Redesigning a nanobody against a nitroreductase family protein

The site considered here is chemically mixed, which makes it awkward for a binder. It lies on a nitroreductase family protein from Actinomycetes, and the sequence used may be only one domain of that protein. One edge is polar, with M42, N43, T44, Q45 and the acidic E46 on a loop. Beside it are the broad aromatic W48 and the loop residues Y87 and P88. A137, P138 and Y139 form a further, largely apolar patch. A binder has to satisfy the polar groups and still cover the rings and prolines. All structures and binding effects described here were computed from predicted models, and none was measured.

Target: MTEISKIISGRWSPREYDPDFSISSEEMNQLLEAARWAPSAMNTQEWWFVPGIRGDKNYEVLRRAVAGFSDWALDASGLILNIHQEYPSRHGLDFGPYDLGSAVQNMLLQAEVMGLHMRPFATFDRELVSREFQIAAPYVPFTMCTVGKAPAGLTKDRERKPLQQLLWENHQA

The binder is a nanobody, numbered sequentially along the chain shown.

Starting nanobody: QVQLQESGGGLVQAGGSLRLSCAASGSDVSLIDMTWYRQAPGKQREWVATMFFNGVTLYASSVEGRFTLSRDNAKNTVYLQMNSLKPEDTAVYYCNLPLALKFYWGQGTQVTVSS

Folding the sequences together gives this model.
Amino acid sequence: MTEISKIISGRWSPREYDPDFSISSEEMNQLLEAARWAPSAMNTQEWWFVPGIRGDKNYEVLRRAVAGFSDWALDASGLILNIHQEYPSRHGLDFGPYDLGSAVQNMLLQAEVMGLHMRPFATFDRELVSREFQIAAPYVPFTMCTVGKAPAGLTKDRERKPLQQLLWENHQA
Amino acid sequence: QVQLQESGGGLVQAGGSLRLSCAASGSDVSLIDMTWYRQAPGKQREWVATMFFNGVTLYASSVEGRFTLSRDNAKNTVYLQMNSLKPEDTAVYYCNLPLALKFYWGQGTQVTVSS
Repeated sequence: MTEISKIISGRWSPREYDPDFSISSEEMNQLLEAARWAPSAMNTQEWWFVPGIRGDKNYEVLRRAVAGFSDWALDASGLILNIHQEYPSRHGLDFGPYDLGSAVQNMLLQAEVMGLHMRPFATFDRELVSREFQIAAPYVPFTMCTVGKAPAGLTKDRERKPLQQLLWENHQA
Repeated sequence: QVQLQESGGGLVQAGGSLRLSCAASGSDVSLIDMTWYRQAPGKQREWVATMFFNGVTLYASSVEGRFTLSRDNAKNTVYLQMNSLKPEDTAVYYCNLPLALKFYWGQGTQVTVSS
């Protein structure tokens, strides 16, 4: 059995949130600080975030973008819009989404350390957020995250493929 | 207060070169990302190139290999060297820097490439 940090193995992405929990701006800033320390291609740090906490101006825009697309997310205390800059291909690769994923993963692990829950998701009104936040090329509104606490007593075990199935050498044509 | 001033536009024949300048005040170009856009009449504004705070540059595919960004920190200025110009490069060119949820724009400089 390969041992790893319980922060990595223990976190999970809820689809329910305690509507009475309120994240603080200090806690939101800790999540963003974790994102800031992710690696990026050539250290360009081509990521941007619009954080919203229930009751603030950003959240009101973000909740309108979520409503009718991902209604389960509306009970979350925080919503974060995750944005990357286009990274035009080098060897056919766009590093923008890849680097954004590293930053978002840092936030997910930081949330677990803090006793918070986060879920990244992709179903929301992209035209609305682009209009309201004046997002245009080269910037791409890619995903969002919910932030909050799952209801008391709710837990999820996650299924993982066996470690050996990650190795290309075991792939059958 | 941040202000941007583009210059260096003009009329040039296809195959020619121009060098655009974006001079900034109220912000240090060595600490921020700077982006060039262009807009042709009747078309949407399109991204041209970005110089990141650390000097790394990215280019839209339509201009890669022909356009080159550089900067002069002592003059607080970013340059766009445009070579092998084509008529489709005709546009007003704008420099931009995003700060604190607000984008700062210059007034633009006209580039006209005749065939």

In the starting model, CDR2 covered the polar edge. F52 lay against T44 and E46, F53 against Q45, and L58 against Y87, while N54 hydrogen-bonded to the backbone of M42 and N43. In CDR3, P98 met W48 and F103 met Y139. Framework residues Y37 and W47 reached P138. Each variant below was built on the working design, meaning the best predicted binder so far, and took its place only if predicted to bind better.

Introduce F53R+L58Y+F103L and what you get is a large predicted decline in binding. In the working design these CDR2 and CDR3 side chains covered Q45, Y87 and Y139 respectively. None of the three replacements could be placed reliably in the new model. Arginine brings a positive charge where a neutral ring had been, which may have hurt, but the three changes cannot be separated.

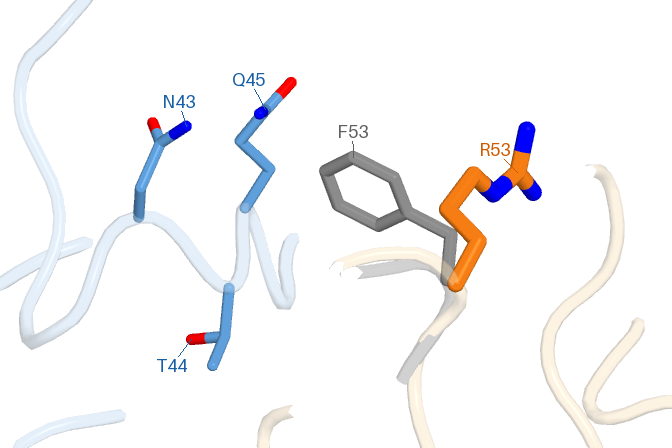
Close-up of F53R laid onto the earlier design's pose, with the old side chain in gray, the new one in orange and target residues N43, T44 and Q45 in blue. Here and below, any dashes link polar atoms that lie close in one sampled model; the text counts only contacts that most of the models share.

With F53I+T35R+Y59N, binding was predicted to weaken greatly. F53 had covered Q45, while T35 in CDR1 and Y59 in CDR2 made only slight contact with Y139 and P88. The model gave no dependable position for any of the new side chains. Isoleucine keeps F53's apolar character but not its aromatic ring, and arginine adds bulk and charge at 35; either could have contributed.

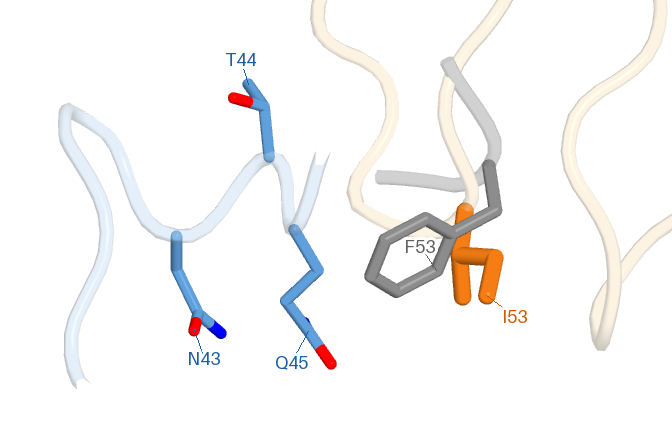
Close-up of F53I near target residues N43, T44 and Q45.

The variant under evaluation next was F52N+L58W+P98S, computed to be a far looser binder than the working design. F52 had rested on T44 and E46, L58 on Y87, and P98 on W48. Afterward, none of these contacts could be assigned with confidence. Asparagine and serine are both more polar than the residues they replaced, so lost apolar cover is a plausible reason, though the share of each change is unknown.

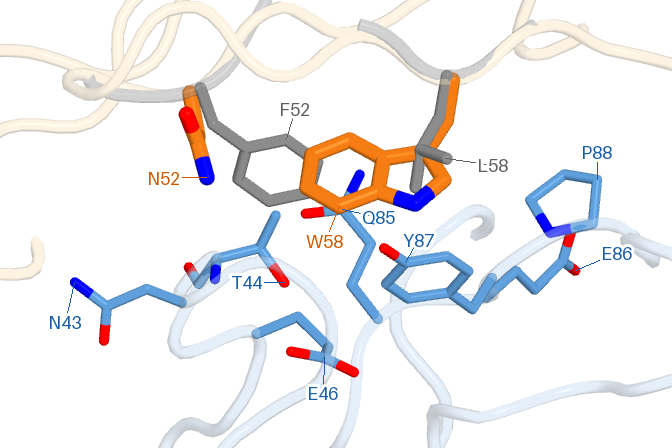
Close-up of L58W and F52N laid onto the earlier design's pose, near target residues T44, E46, Y87 and P88.

The predicted affinity of the F53E+L58P+P98Y variant came out far behind that of the working design. The same three target neighbors were at stake: Q45, Y87 and W48. Again the model left all three new side chains without a trustworthy placement. Glutamate puts a negative charge at 53, on a loop that already holds the acidic E46, which may have been unfavorable.

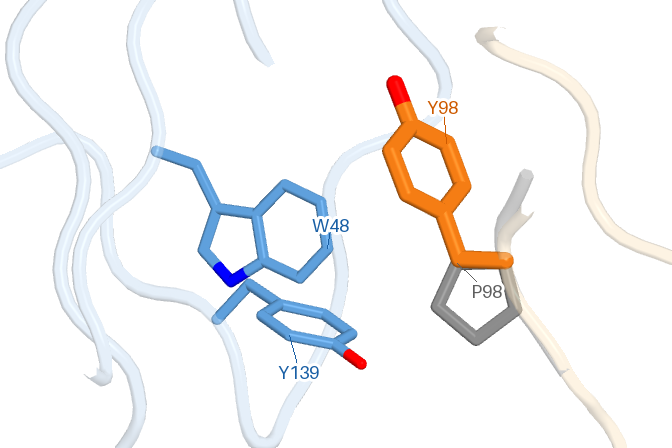
Close-up of P98Y laid onto the earlier design's pose, near target residues W48 and Y139.

What F52H+L58H+I32V did to predicted binding was strengthen it, and the variant became the working design. H52 kept the contacts with T44 and E46, added one with Y87, and formed a hydrogen bond to E46. H58 still covered Y87. I32, in CDR1, had no steady target contact before or after replacement by valine. Y37 lost its contact with P138. A polar ring able to hydrogen-bond probably suits the acidic E46 better than phenylalanine does, although the gain belongs to the set.

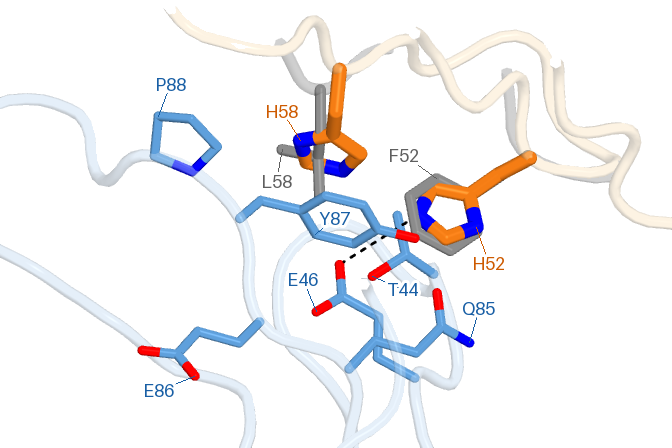
Close-up of F52H and L58H near target residues T44, E46, Y87 and P88.

For P98Q+D28N, the predicted change in binding was a large decrease. P98 had been lying against W48 and Y139; Q98 only grazed them. D28, in CDR1, touched nothing on the target in either form. The hydrogen bond from T50 to Y87 also disappeared. Glutamine's polar side chain is likely a poorer partner for two aromatic residues than proline. The working design stayed as it was.

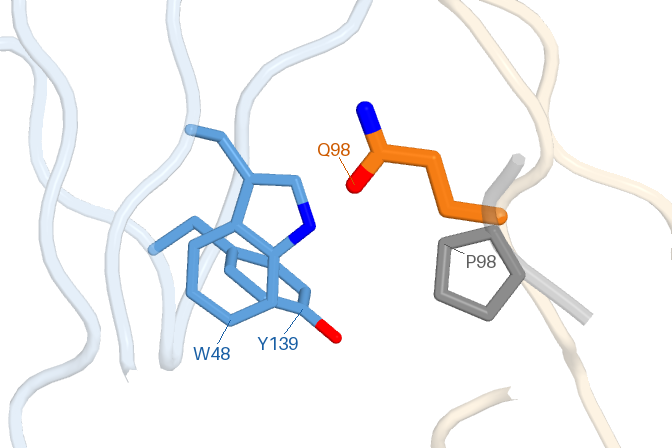
Close-up of P98Q near target residues W48 and Y139.

Introduce N54H+A100L+L101D and the model returns a large decline in binding. N54 had hydrogen-bonded to the backbone of M42, A100 had lightly touched W48, and L101 had rested on V50 of the target. All three new side chains lacked a reliable position. Aspartate places a charge where an apolar side chain had met valine, a likely penalty, but the variant does not isolate it.

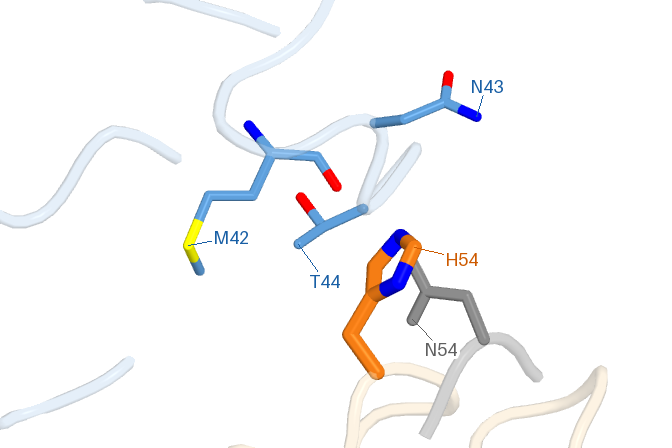
Close-up of N54H near target residues M42, N43 and T44.

With H52N+F53S+T35S, predicted binding weakened greatly. H52 had supplied the hydrogen bond to E46 along with contacts to T44 and Y87, and F53 had covered Q45. T35 had only brushed Y139. None of the replacements was confidently placed. Asparagine and serine are smaller than the rings they replaced, so reduced cover over the polar edge may explain part of the loss.

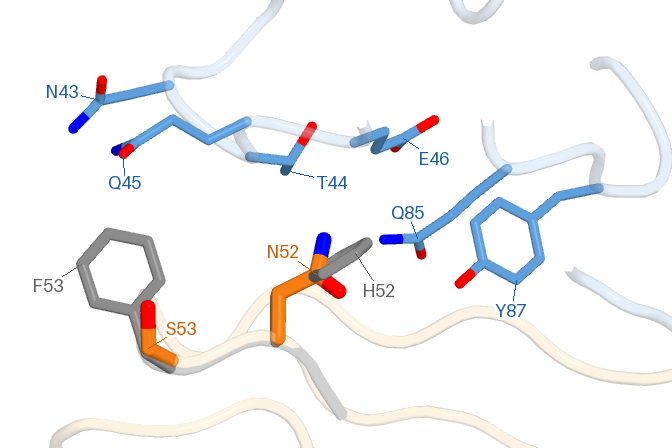
Close-up of H52N and F53S laid onto the earlier design's pose, near target residues T44, Q45, E46 and Y87.

The variant L99F+A100V+L101A was computed to be a looser binder than the working design. L99 and A100 had touched W48 lightly, and L101 had rested on V50. In the new model, none of the three positions held a steady target contact. T50 also lost its hydrogen bond to Y87, and F103 its contact with Y139. Alanine at 101 is smaller than leucine, which may account for the lost V50 contact, but not for the wider changes.

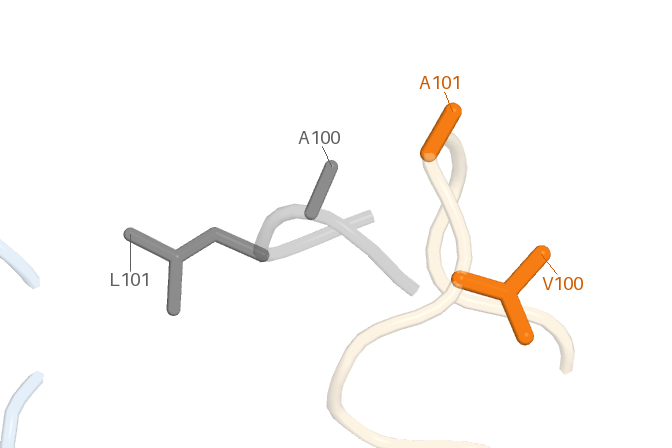
Close-up of A100V and L101A with the old binder laid onto the new pose, where no target residue is close enough to be drawn.

Set against the working design, the H52T+H58F+L101V variant came out behind in predicted affinity. T52 kept contact with T44 but lost E46, including the hydrogen bond. F58 still covered Y87 and gained T44, while V101 no longer met V50. Contacts from T50 to Y87 and from F103 to Y139 were lost too. Threonine is smaller than histidine, which probably left E46 uncovered.

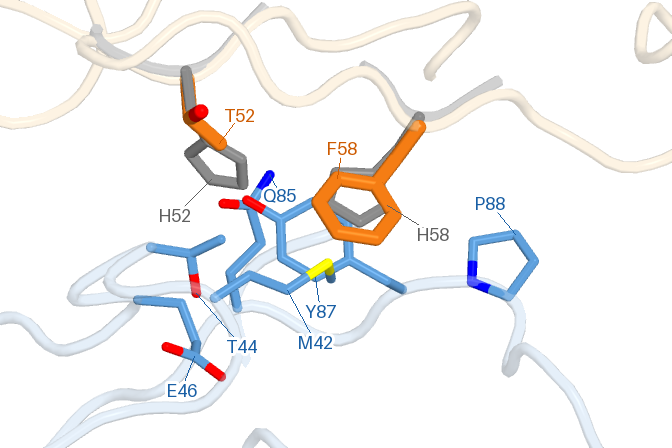
Close-up of H58F and H52T near target residues T44, E46, Y87 and P88.

What P98L+H58S+M34I did to predicted binding was weaken it greatly. P98 had covered W48 and Y139, and H58 had covered Y87; M34, in CDR1, had no steady contact with the target. No new side chain could be placed dependably. Serine lacks the ring that H58 had offered to Y87, a possible cause. Leucine is apolar, so polarity alone cannot explain why changes at 98 fared poorly.

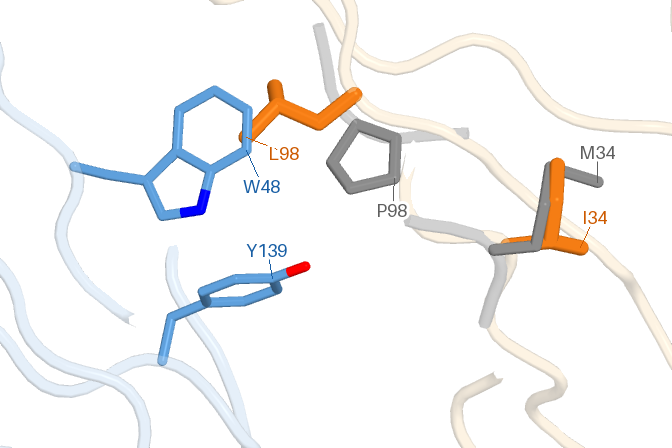
Close-up of P98L and M34I laid onto the earlier design's pose, near target residues W48 and Y139.

For F103M+A100V, the model predicted a decrease in binding. M103 still lay against Y139, and V100 still touched W48 only lightly, much as the residues before them had. The listed contacts therefore do not explain the result. Methionine does lack the aromatic ring of phenylalanine, but whether that mattered here is uncertain. The working design was kept.

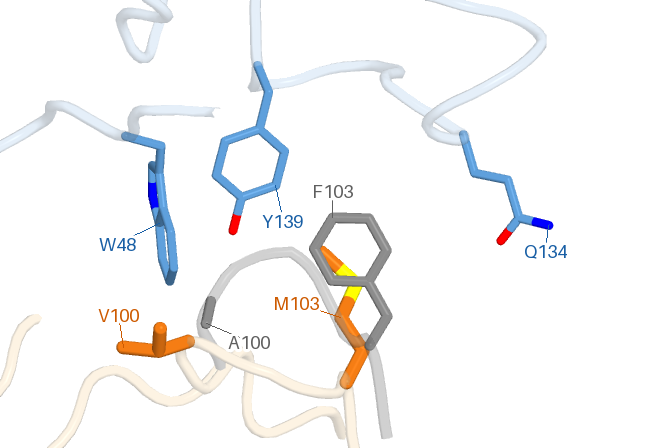
Close-up of F103M and A100V near target residues W48, Q134 and Y139.

Introduce T35L+L31F+Y59T and what you get is a predicted improvement in binding; this variant became the working design. T35 had barely met Y139, whereas L35 lay against P138. F103 added W48 to its contacts. F31, in CDR1, had no steady target contact, and T59 touched P88 as faintly as Y59 had. Leucine's larger apolar side chain plausibly suits the proline, although the other two replacements came with it.

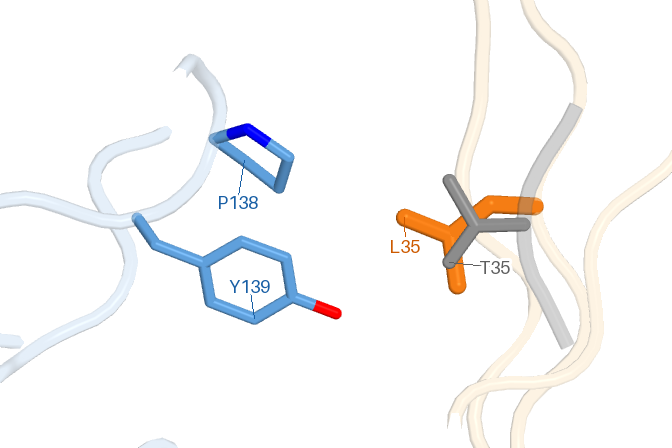
Close-up of T35L near target residues P138 and Y139.

With P98Q+F103Q+A100P, predicted binding weakened greatly. F103 had covered both W48 and Y139, but Q103 held neither. Q98 did rest on Y139, and N54 gained a hydrogen bond to the backbone of N43, yet these gains did not offset the decline. P100 had no steady contact in this setting. Replacing an aromatic ring with a polar chain at 103 is a likely contributor.

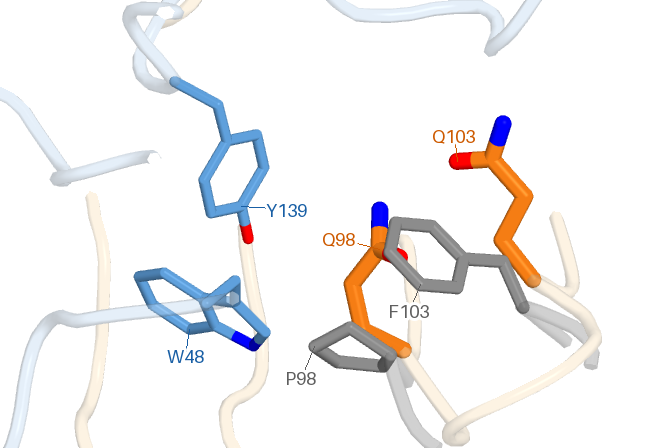
Close-up of P98Q and F103Q near target residues W48 and Y139.

The next variant, H52S+L35F, was computed to be a far looser binder than the working design. H52 had covered T44 and E46 and hydrogen-bonded to E46, and L35 had rested on P138. Neither new side chain had a confident placement. Serine is much smaller than histidine and may not have replaced its contacts; phenylalanine may have been too bulky at 35.

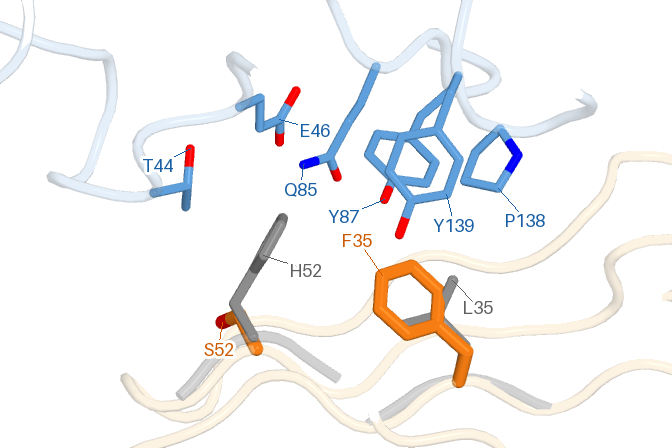
Close-up of H52S and L35F laid onto the earlier design's pose, near target residues T44, E46, Y87, P138 and Y139.

The predicted affinity of the H52F+T57A+A100N variant came out far behind. F52 covered T44, E46 and Q85 but lost the hydrogen bond to E46. T50 switched its contacts from Y87 to Q85, W47 lost Y87, and N100 lost the light touch on W48. T57, in CDR2, met nothing on the target before or after the change to alanine. Phenylalanine cannot make the side-chain hydrogen bond that histidine did, which may be part of the cost.

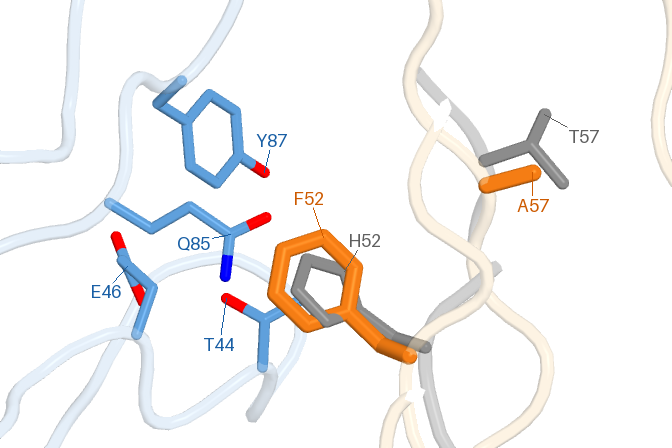
Close-up of H52F and T57A near target residues T44, E46, Q85 and Y87.

What A100P+L101P did to predicted binding was strengthen it, so the variant became the working design. A100 had only grazed W48, while P100 lay firmly against it. Position 101 had no steady target contact in either form. Proline offers more apolar surface than alanine, a reasonable match for tryptophan, but the contribution of P101 remains unresolved.

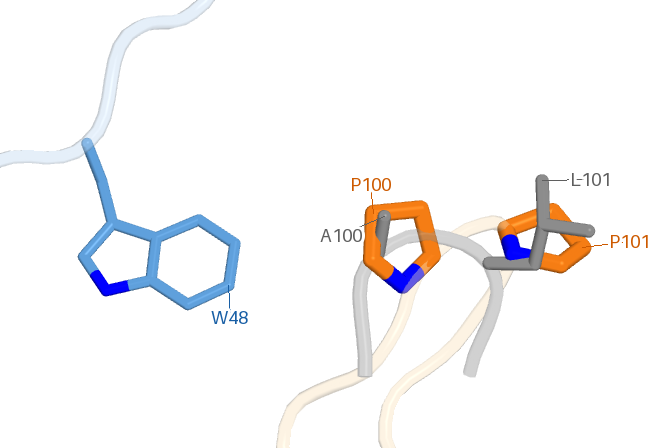
Close-up of A100P and L101P near target residue W48.

That last variant is the overall best. It carries L31F, I32V, T35L, F52H, L58H, Y59T, A100P and L101P, and its predicted binding is far stronger than that of the starting nanobody. Confidence in the modelled interface is only moderate.

Final nanobody: QVQLQESGGGLVQAGGSLRLSCAASGSDVSFVDMLWYRQAPGKQREWVATMHFNGVTHTASSVEGRFTLSRDNAKNTVYLQMNSLKPEDTAVYYCNLPLPPKFYWGQGTQVTVSS

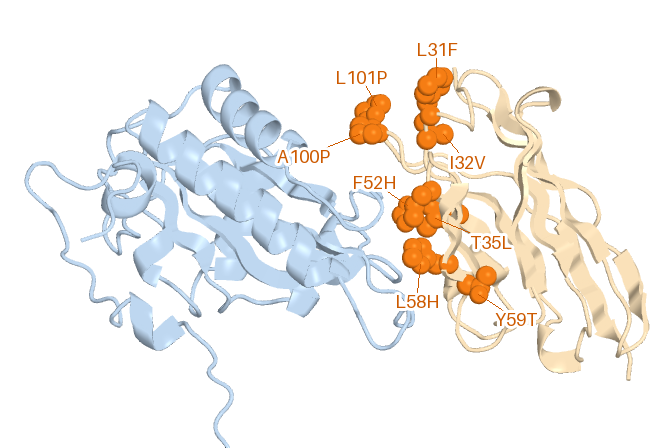
The whole final complex, with the target in pale blue, the binder in pale orange and the side chains that differ from the start as orange spheres.

For this target, the predictions favor a polar ring at 52, close to E46. Histidine did best there, while asparagine, threonine, serine and phenylalanine all appeared in weaker variants. Histidine at 58 is also favored, covering Y87 and, in the final model, hydrogen-bonding to E46. Keeping F53 over Q45 looks prudent, since every variant that changed it fell far behind, as does keeping N54, which hydrogen-bonds to the backbone of M42.

The aromatic and proline patch appears to want apolar cover. P98 and F103 are best left alone: no replacement at either was part of an improved variant. Leucine at 35 suits P138, whereas arginine, serine and phenylalanine there all came with large losses. Proline at 100 helped alongside P101 but not alongside P98Q and F103Q, so its value seems to depend on its neighbors. Charge at 53 and polar side chains at 98 or 103 are best avoided. Because nearly all these replacements were made in groups, these are preferences to test one at a time, not settled rules.